# Editing a nanobody against a Deinococcus DUF3006 protein

A tryptophan on a short helix is the landmark of this binding site, flanked by strands that offer a mostly hydrophobic surface. The target is a DUF3006 domain-containing protein from Deinococcus, possibly a single domain of it, and the binder is a 126-residue nanobody. All structures and outcomes here are computed predictions, untested by experiment.

Target sequence: MADRFVIERFEEDLVVIEWHDRSLDLPRVWLPQAAQEGDHLKVIAKDGHVTFEIDAAATQQALQANQQALNALNAKDDGGDLDL

Starting nanobody: QVQLVESGGGLVQPGGSLRLSCAASGSISKYNAMGWYRQAPGKQRELVAHIILGIITDYADSVKGRFTISRDNAKNTVYLQMNSLKPEDTAVYYCNEARLIGENEGTVAFSDDGSWGQGTQVTVSS

In silico complex, binder last:
């Protein structure tokens, strides 16, 4: 199963990334300048280098899945009161 | 300033297994890669496997599917499980720790001044 690295938030010189149930804080300058909160990252290790890339497809899938889950909760007849 | 102690090498028959250990102590970098290199007589030292930031693994093509690198963060120990060993795996295996250094936006490299262990001999022979 592929690991999912998700940008949780930026804090000055650092970025907080969620990986499984844990958080990593990495230097902001290690990430692409275009990176934003909620972006999924692809991490590639090869030939003595690590590259961080924005995974736009995974980011969009996550946004769609979250919206679908929210829509399903709002459609329930059981008094769902989740308001996001 | 990082001290690395390797263990687990030895003589094994083709098809056999060994597990190497590398215990790290001292001033271990917050952002590092640890891993294994090997060097056979008359050859250049080559990468075998890295574990990067304690979670991202990278393997040489020649060992993929046979070797597994792992790390016990509580013990600062890195393991190399070597299965399906072949005579061409015969070499001195060295543990390495290197700092991660930003090069470009989105790219990080391993430092040149990393620490090395003393090496442990692995011999695969009938």

Numbering runs sequentially along each chain and follows no antibody scheme. At the start, the nanobody's CDR1 lies against target D25 through W30, with its K30 forming a salt bridge to D25. CDR2 covers a patch around target F5, W19 and V43, and CDR3 pairs with the backbone from target G48 to F52. Every edit is in the nanobody, and each variant is compared with the template, the best design so far.

## E105->D

E105 in CDR3 rests against target P32 and Q33 and hydrogen bonds to the Q33 backbone. E105->D keeps the charge on a shorter side chain.

The edit is predicted to be tolerated, without gain, and the template stays. D105 holds no steady contact, while binder V108 picks up target V50. The glutamate's contacts may be worth little.

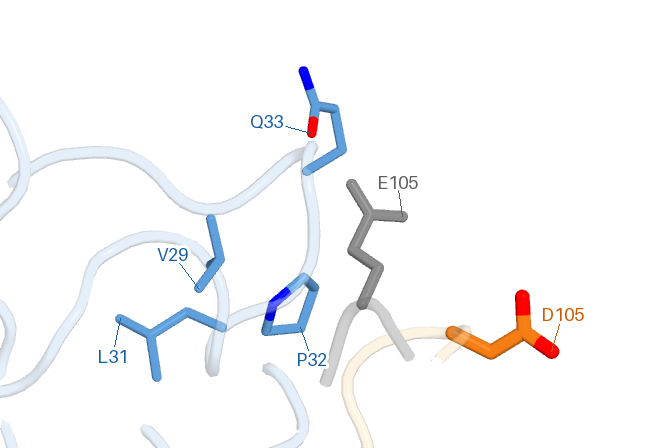
E105->D near target V29, L31, P32 and Q33, with the old side chain gray, the new one orange and target residues blue. These views use one predicted model apiece and draw its polar contacts as dashes; some don't hold up in repeat predictions, and the text doesn't count them.

## Y31->M, L53->Y and D58->L

In CDR1, Y31 lies across target D25, L26, P27 and W30 and hydrogen bonds to the D25 backbone. In CDR2, L53 touches target L26 and D58 touches A45. They become methionine, tyrosine and leucine, respectively.

The combination is predicted to weaken binding and is dropped. The variant cannot be placed reliably on the target. Losing the broad tyrosine ring is a plausible cause, but any of the edits could be responsible.

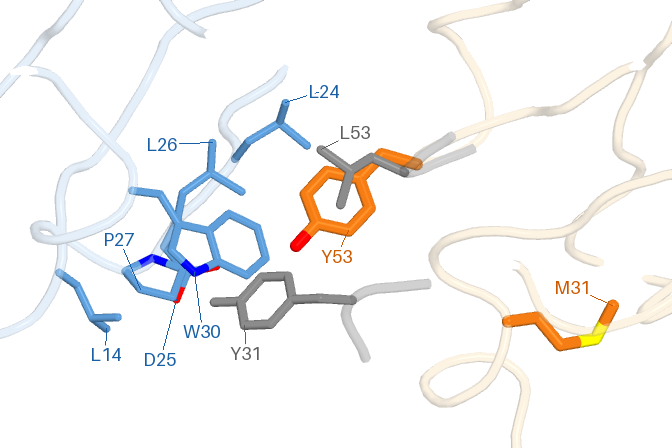
Y31->M and L53->Y near target L24 through P27 and W30, with the variant overlaid on the template's pose.

## F110->L

F110 in CDR3 forms a backbone hydrogen bond with target G48 and leans on G48 and V50. F110->L exchanges its ring for a smaller aliphatic group.

Predicted affinity is essentially unchanged, so F110 stays. Leucine gives up V50 but keeps both interactions with G48, suggesting that the ring is dispensable.

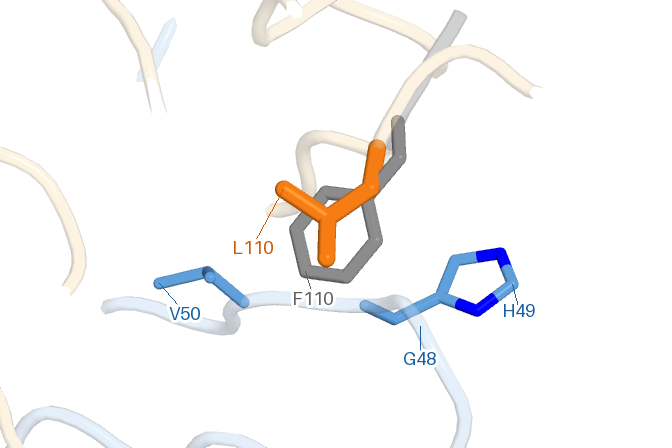
F110->L beside target G48, H49 and V50.

## Y31->V, I101->Y and F110->Y

Valine replaces Y31, which spans target D25 through W30. Tyrosines replace F110, beside target G48 and V50, and I101, a CDR3 residue with no stable target contact.

Together the edits are predicted to impair binding, and none is kept. V31 reaches only W30, and binder K30 loses its salt bridge to D25. Y101 merely grazes W30, while Y110 touches G48, H49 and V50 without the backbone bond. Both CDR1 and the strand pairing appear loosened, so blame cannot be assigned to one edit.

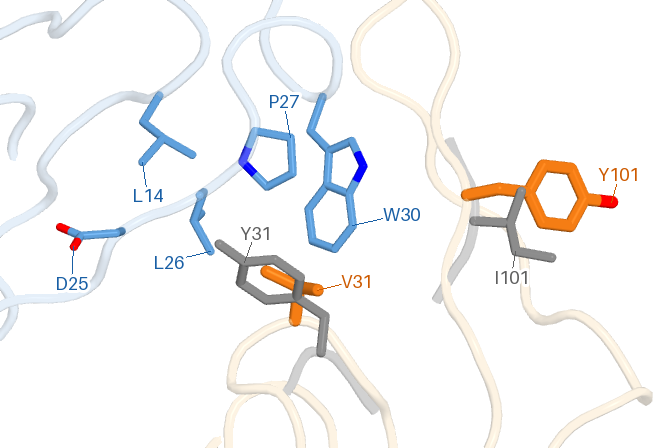
Y31->V and I101->Y near target L14, D25, L26, P27 and W30.

## E105->M

E105->M puts an uncharged, flexible side chain in place of the glutamate that meets target P32 and Q33.

The edit is predicted to be harmless but no improvement, and is left behind. Methionine finds no lasting partner on the target, which suggests that neither the charge nor the contacts of E105 are essential.

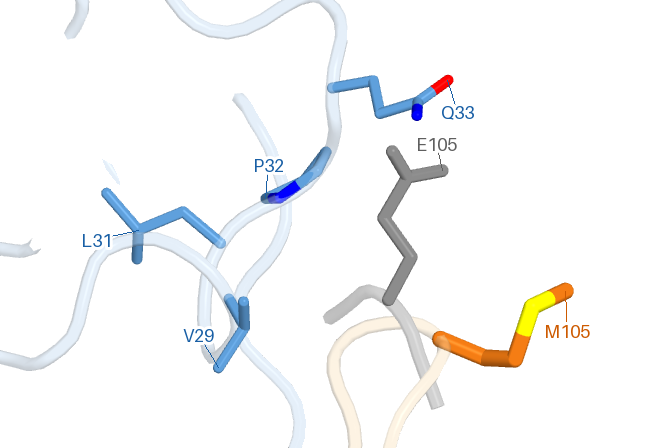
E105->M near target V29, L31, P32 and Q33.

## F110->I

F110->I replaces the ring beside target G48 and V50 with a beta-branched side chain.

Predicted affinity increases, and this variant becomes the template. I110 keeps the backbone bond and packing at G48 and lets go of V50. Leucine does the same, so contacts do not explain the gain. Isoleucine's preference for extended backbone conformations may steady the strand pairing.

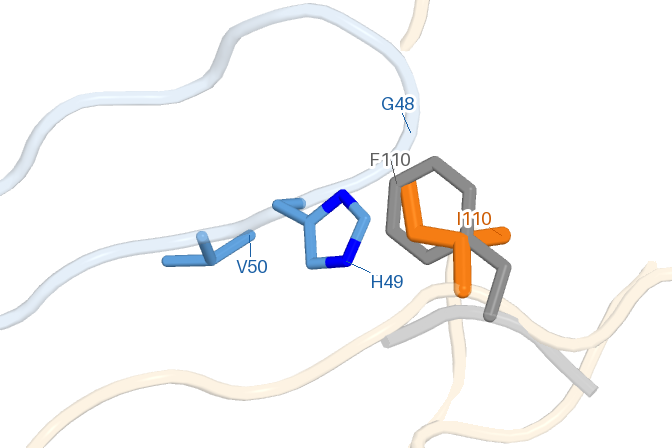
F110->I beside target G48, H49 and V50.

## L100->Y

L100 in CDR3 sits against target W30. L100->Y offers that tryptophan an aromatic partner.

The edit is predicted to be damaging, and leucine is retained. Y100 still touches W30, but binder V108 loses target F52. The larger ring may nudge the neighbouring part of CDR3 out of position.

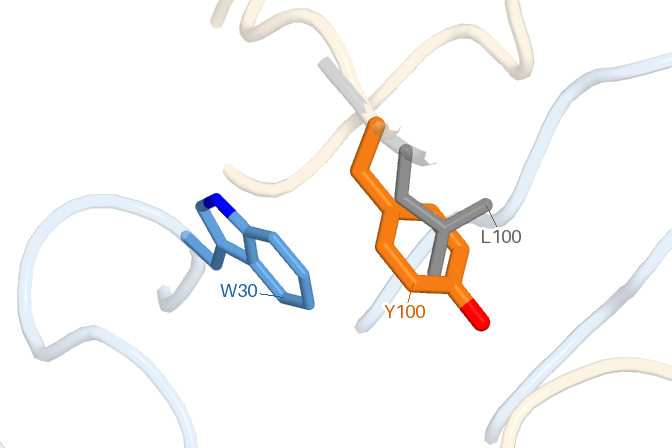
L100->Y beside target W30.

## E103->Q

E103 in CDR3 hydrogen bonds to target H49. E103->Q removes the charge while preserving the shape.

Predicted binding is about the same, and the template is unchanged. Q103 only brushes H49, so the original hydrogen bond probably contributes little.

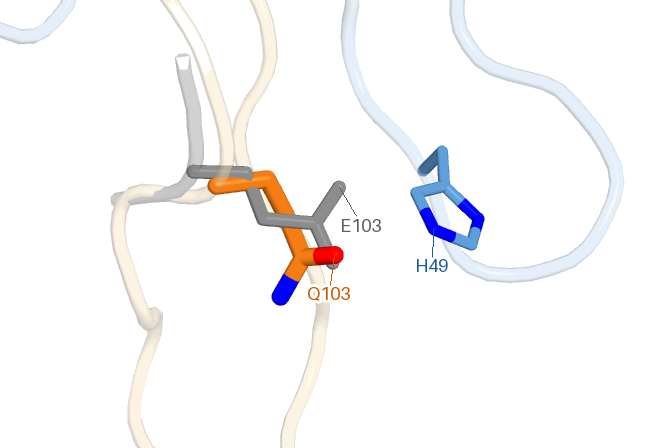
E103->Q beside target H49.

## G102->P

G102 in CDR3 makes only glancing contact with target W30. G102->P swaps the most flexible residue for the most constrained.

The edit is predicted to strengthen binding and is carried forward. P102 settles against target V29. Binder I52 and L53 gain W30, and Y31 shifts its hydrogen bond from the D25 backbone to the side chain, though I52 loses V50 and V108 loses F52. Proline probably stiffens the loop while adding a nonpolar surface against the helix.

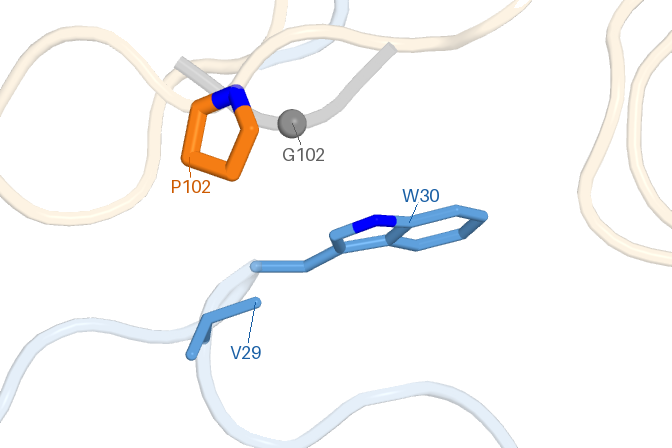
G102->P beside target V29 and W30.

## T57->L, N104->D and E105->D

T57 in CDR2 grazes target A45, N104 in CDR3 has no regular partner, and E105 hydrogen bonds to the target Q33 backbone. The first becomes leucine and the others aspartate.

Predicted affinity decreases, and the set is discarded. L57 still only grazes A45, and neither aspartate engages the target steadily. Binder L47 gains target D47 and V108 regains F52, but hydrogen bonds from G106 to F52 and from T107 to T51 disappear. Frayed strand pairing may explain the loss, though its source is not isolated.

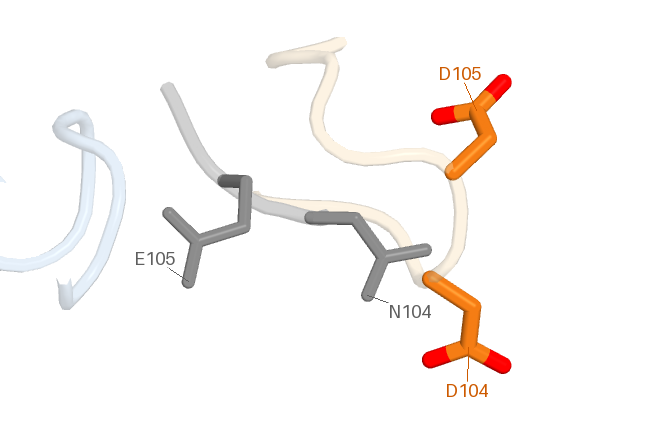
N104->D and E105->D, with the template overlaid on the variant's pose and no target residue near enough to be drawn.

## G106->N

G106 in CDR3 pairs through its backbone with target F52. G106->N adds a polar side chain there.

The edit is predicted to be harmful, so glycine stays. N106 keeps the pairing, adds a hydrogen bond to the F52 backbone and touches P32. Elsewhere, binder Y31 loses its bond to D25, I55 loses L24, and I52 trades W30 for V50. Making room for a side chain may shift the whole nanobody, outweighing the local gain.

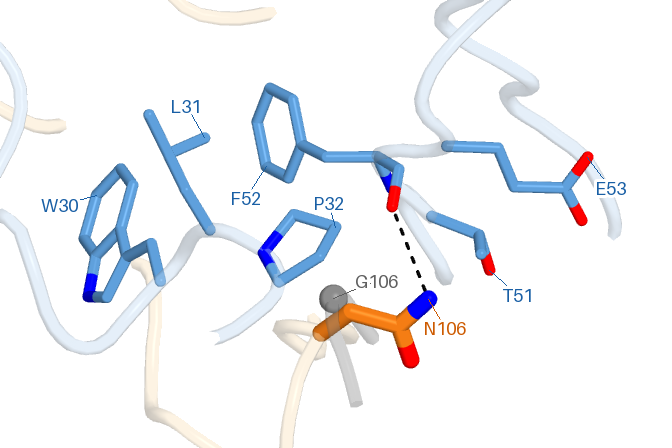
G106->N among target W30, L31, P32, T51, F52 and E53.

## V108->I

V108 in CDR3 fits against target W30 and V50 and pairs with the V50 backbone. V108->I lengthens it by a methyl group.

This is predicted to impair binding and is not adopted. I108 keeps W30 and the backbone bond but packs against F52 instead of V50. Binder I52 gains V50 and Y31 bonds to the D25 backbone, while I55 loses L24 and I56 loses V50. Even slight extra bulk here seems to displace CDR2.

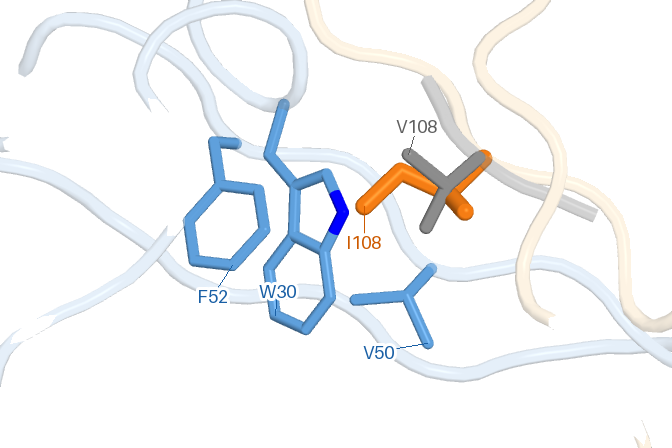
V108->I among target W30, V50 and F52.

## I55->Y

I55 in CDR2 occupies the hydrophobic patch formed by target F5, W19 and L24. I55->Y brings a ring to this partly aromatic surface.

Predicted affinity falls, and the template keeps isoleucine. Y55 reaches the same residues, but binder I52 loses W30, and I56 loses V50 and F52. The longer side chain may prop CDR2 away from the target.

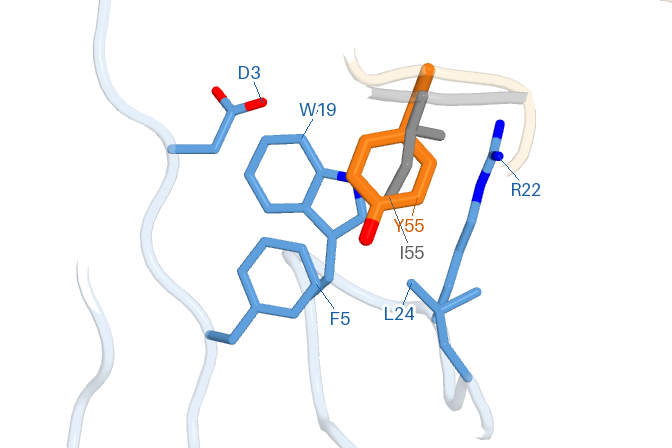
I55->Y near target D3, F5, W19, R22 and L24.

## I55->K

I55->K places a positive charge against the same patch of target F5, W19 and L24.

The edit is predicted to weaken binding and is set aside. K55 retains only W19 and approaches the like charge of target R22. As with tyrosine, binder I56 loses V50 and F52, and I52 loses W30, here gaining V50. Repulsion probably adds to a poor fit where a compact hydrophobe is preferred.

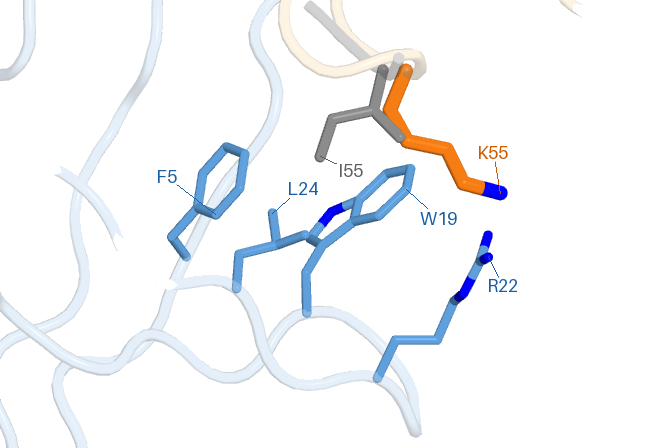
I55->K near target F5, W19, R22 and L24.

## I56->F, G106->L and I110->L

I56 in CDR2 nestles among target F5, V43, V50 and F52, while G106 and I110 pair with target F52 and G48. Phenylalanine replaces the first and leucines the other two.

The variant is predicted to be damaging and is not kept. F56 holds only F5 and V43. Both leucines preserve their backbone bonds, and L106 touches P32. Despite some new contacts, binder Y31 loses L26, L53 loses W30, I55 loses F5, and D58 nears the like-charged target D47. Added bulk may unseat the interface, but the edits' separate effects are unknown.

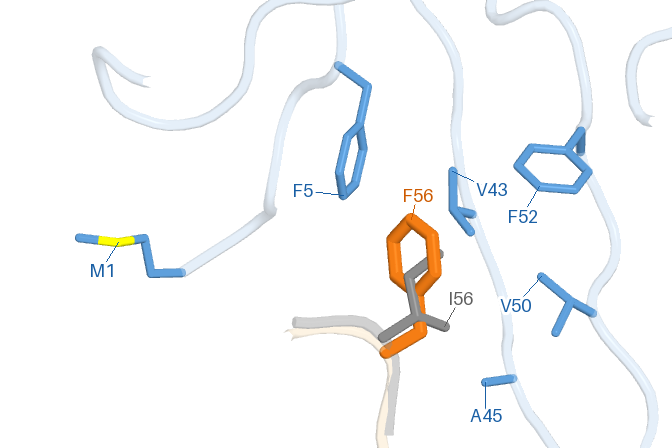
I56->F near target M1, F5, V43, A45, V50 and F52.

## I110->P

I110 touches target G48 and shares a backbone hydrogen bond with it. I110->P closes the side chain onto the backbone nitrogen.

Predicted affinity decreases sharply, so isoleucine remains. No dependable binding orientation emerges. Proline lacks an amide hydrogen and fits poorly within strands, so it likely breaks the pairing at G48.

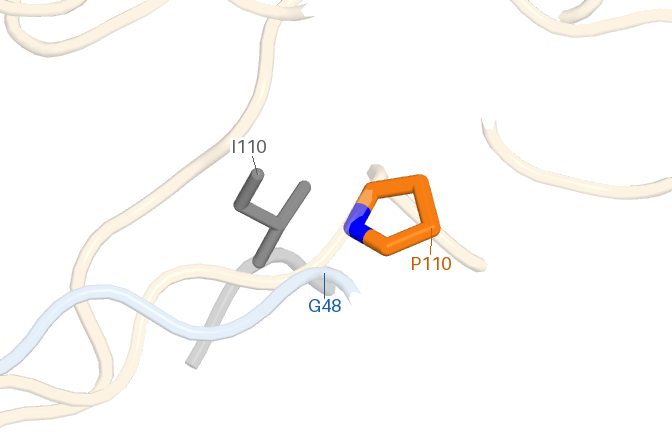
I110->P beside target G48.

## V108->Y

V108->Y introduces a large aromatic side chain where valine meets target W30 and V50.

The edit is predicted to be harmful and is dropped. Y108 keeps the V50 backbone bond, packs against W30 and F52, and hydrogen bonds to the V29 backbone. Binder I52 and L100 gain V50, but I56 loses it and T107 loses H49. As with isoleucine, a larger residue appears to disturb the surrounding fit.

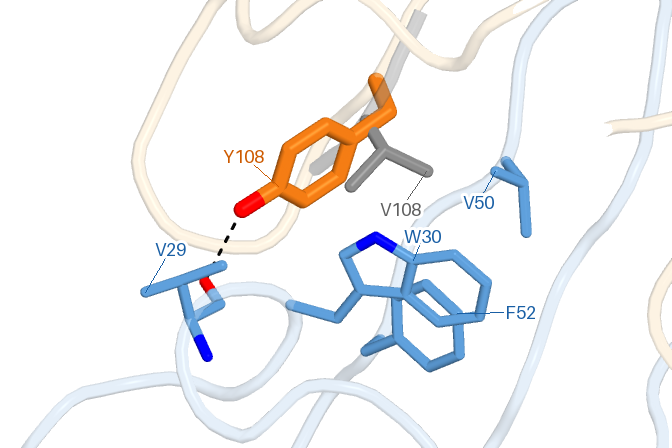
V108->Y among target V29, W30, V50 and F52.

## E103->V, N104->D and E105->D

In CDR3, E103 hydrogen bonds to target H49, N104 has no steady contact, and E105 bonds to the target Q33 backbone. Valine replaces the first and aspartates the other two.

The combination is predicted to improve binding and becomes the template. V103 only skims H49, D104 remains free, and D105 touches P32 while keeping the Q33 bond. The same aspartates accompany a predicted loss when paired with T57->L, so context matters. Contacts explain little of the gain, which may come from loop shape and cannot be credited to one edit.

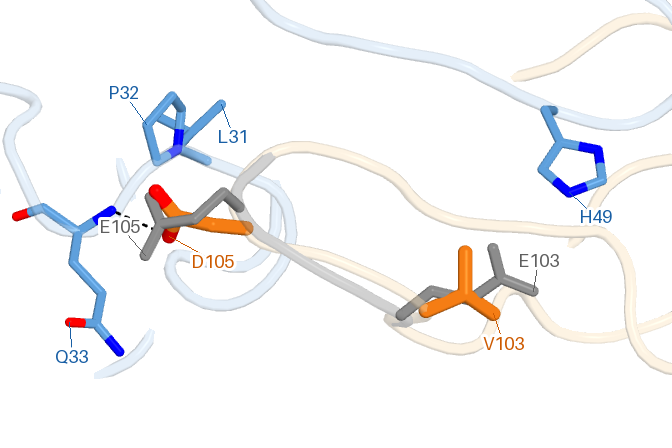
E103->V and E105->D near target L31, P32, Q33 and H49.

## The resulting design

The best design carries G102->P, E103->V, N104->D, E105->D and F110->I, all in CDR3. It is predicted to bind far better than the starting nanobody, and its interface is modelled with confidence.

Final nanobody: QVQLVESGGGLVQPGGSLRLSCAASGSISKYNAMGWYRQAPGKQRELVAHIILGIITDYADSVKGRFTISRDNAKNTVYLQMNSLKPEDTAVYYCNEARLIPVDDGTVAISDDGSWGQGTQVTVSS

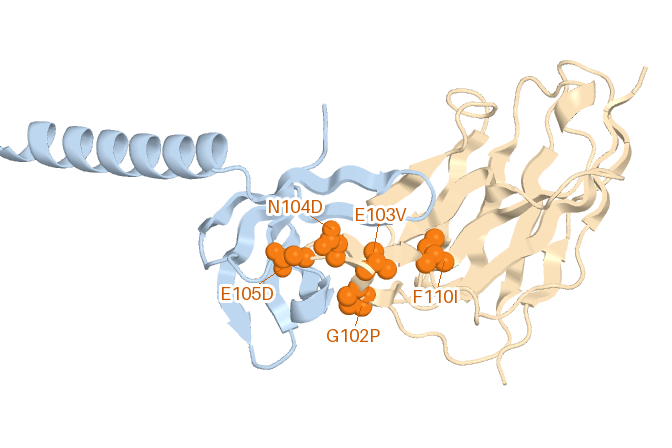
The final complex, with the target pale blue, the nanobody pale orange and side chains that differ from the start shown as orange spheres.

## What this target wants from a binder

The predictions favor a CDR3 that pairs as a strand with target F52, V50 and G48, using glycine at binder position 106, valine at 108 and isoleucine at 110. At the target's helix, they favor leucine at 100 against W30 and proline at 102 against V29. Positions 103 to 105 are more permissive, with valine and two aspartates the best set tried.

In CDR2, the modelled interface relies on compact hydrophobes, with I55 on target F5, W19 and L24 and I56 among F5, V43, V50 and F52. In CDR1, K30 and Y31 hold target D25, and the tyrosine extends to W30. The case for keeping Y31 and I56 is less certain, since both are replaced only alongside other edits.

The predictions disfavor extra bulk at 55, 100, 106 and 108, positive charge near target R22, and above all proline at 110. On this surface, a new local contact often appears to cost more in the fit of neighbouring loops than it returns.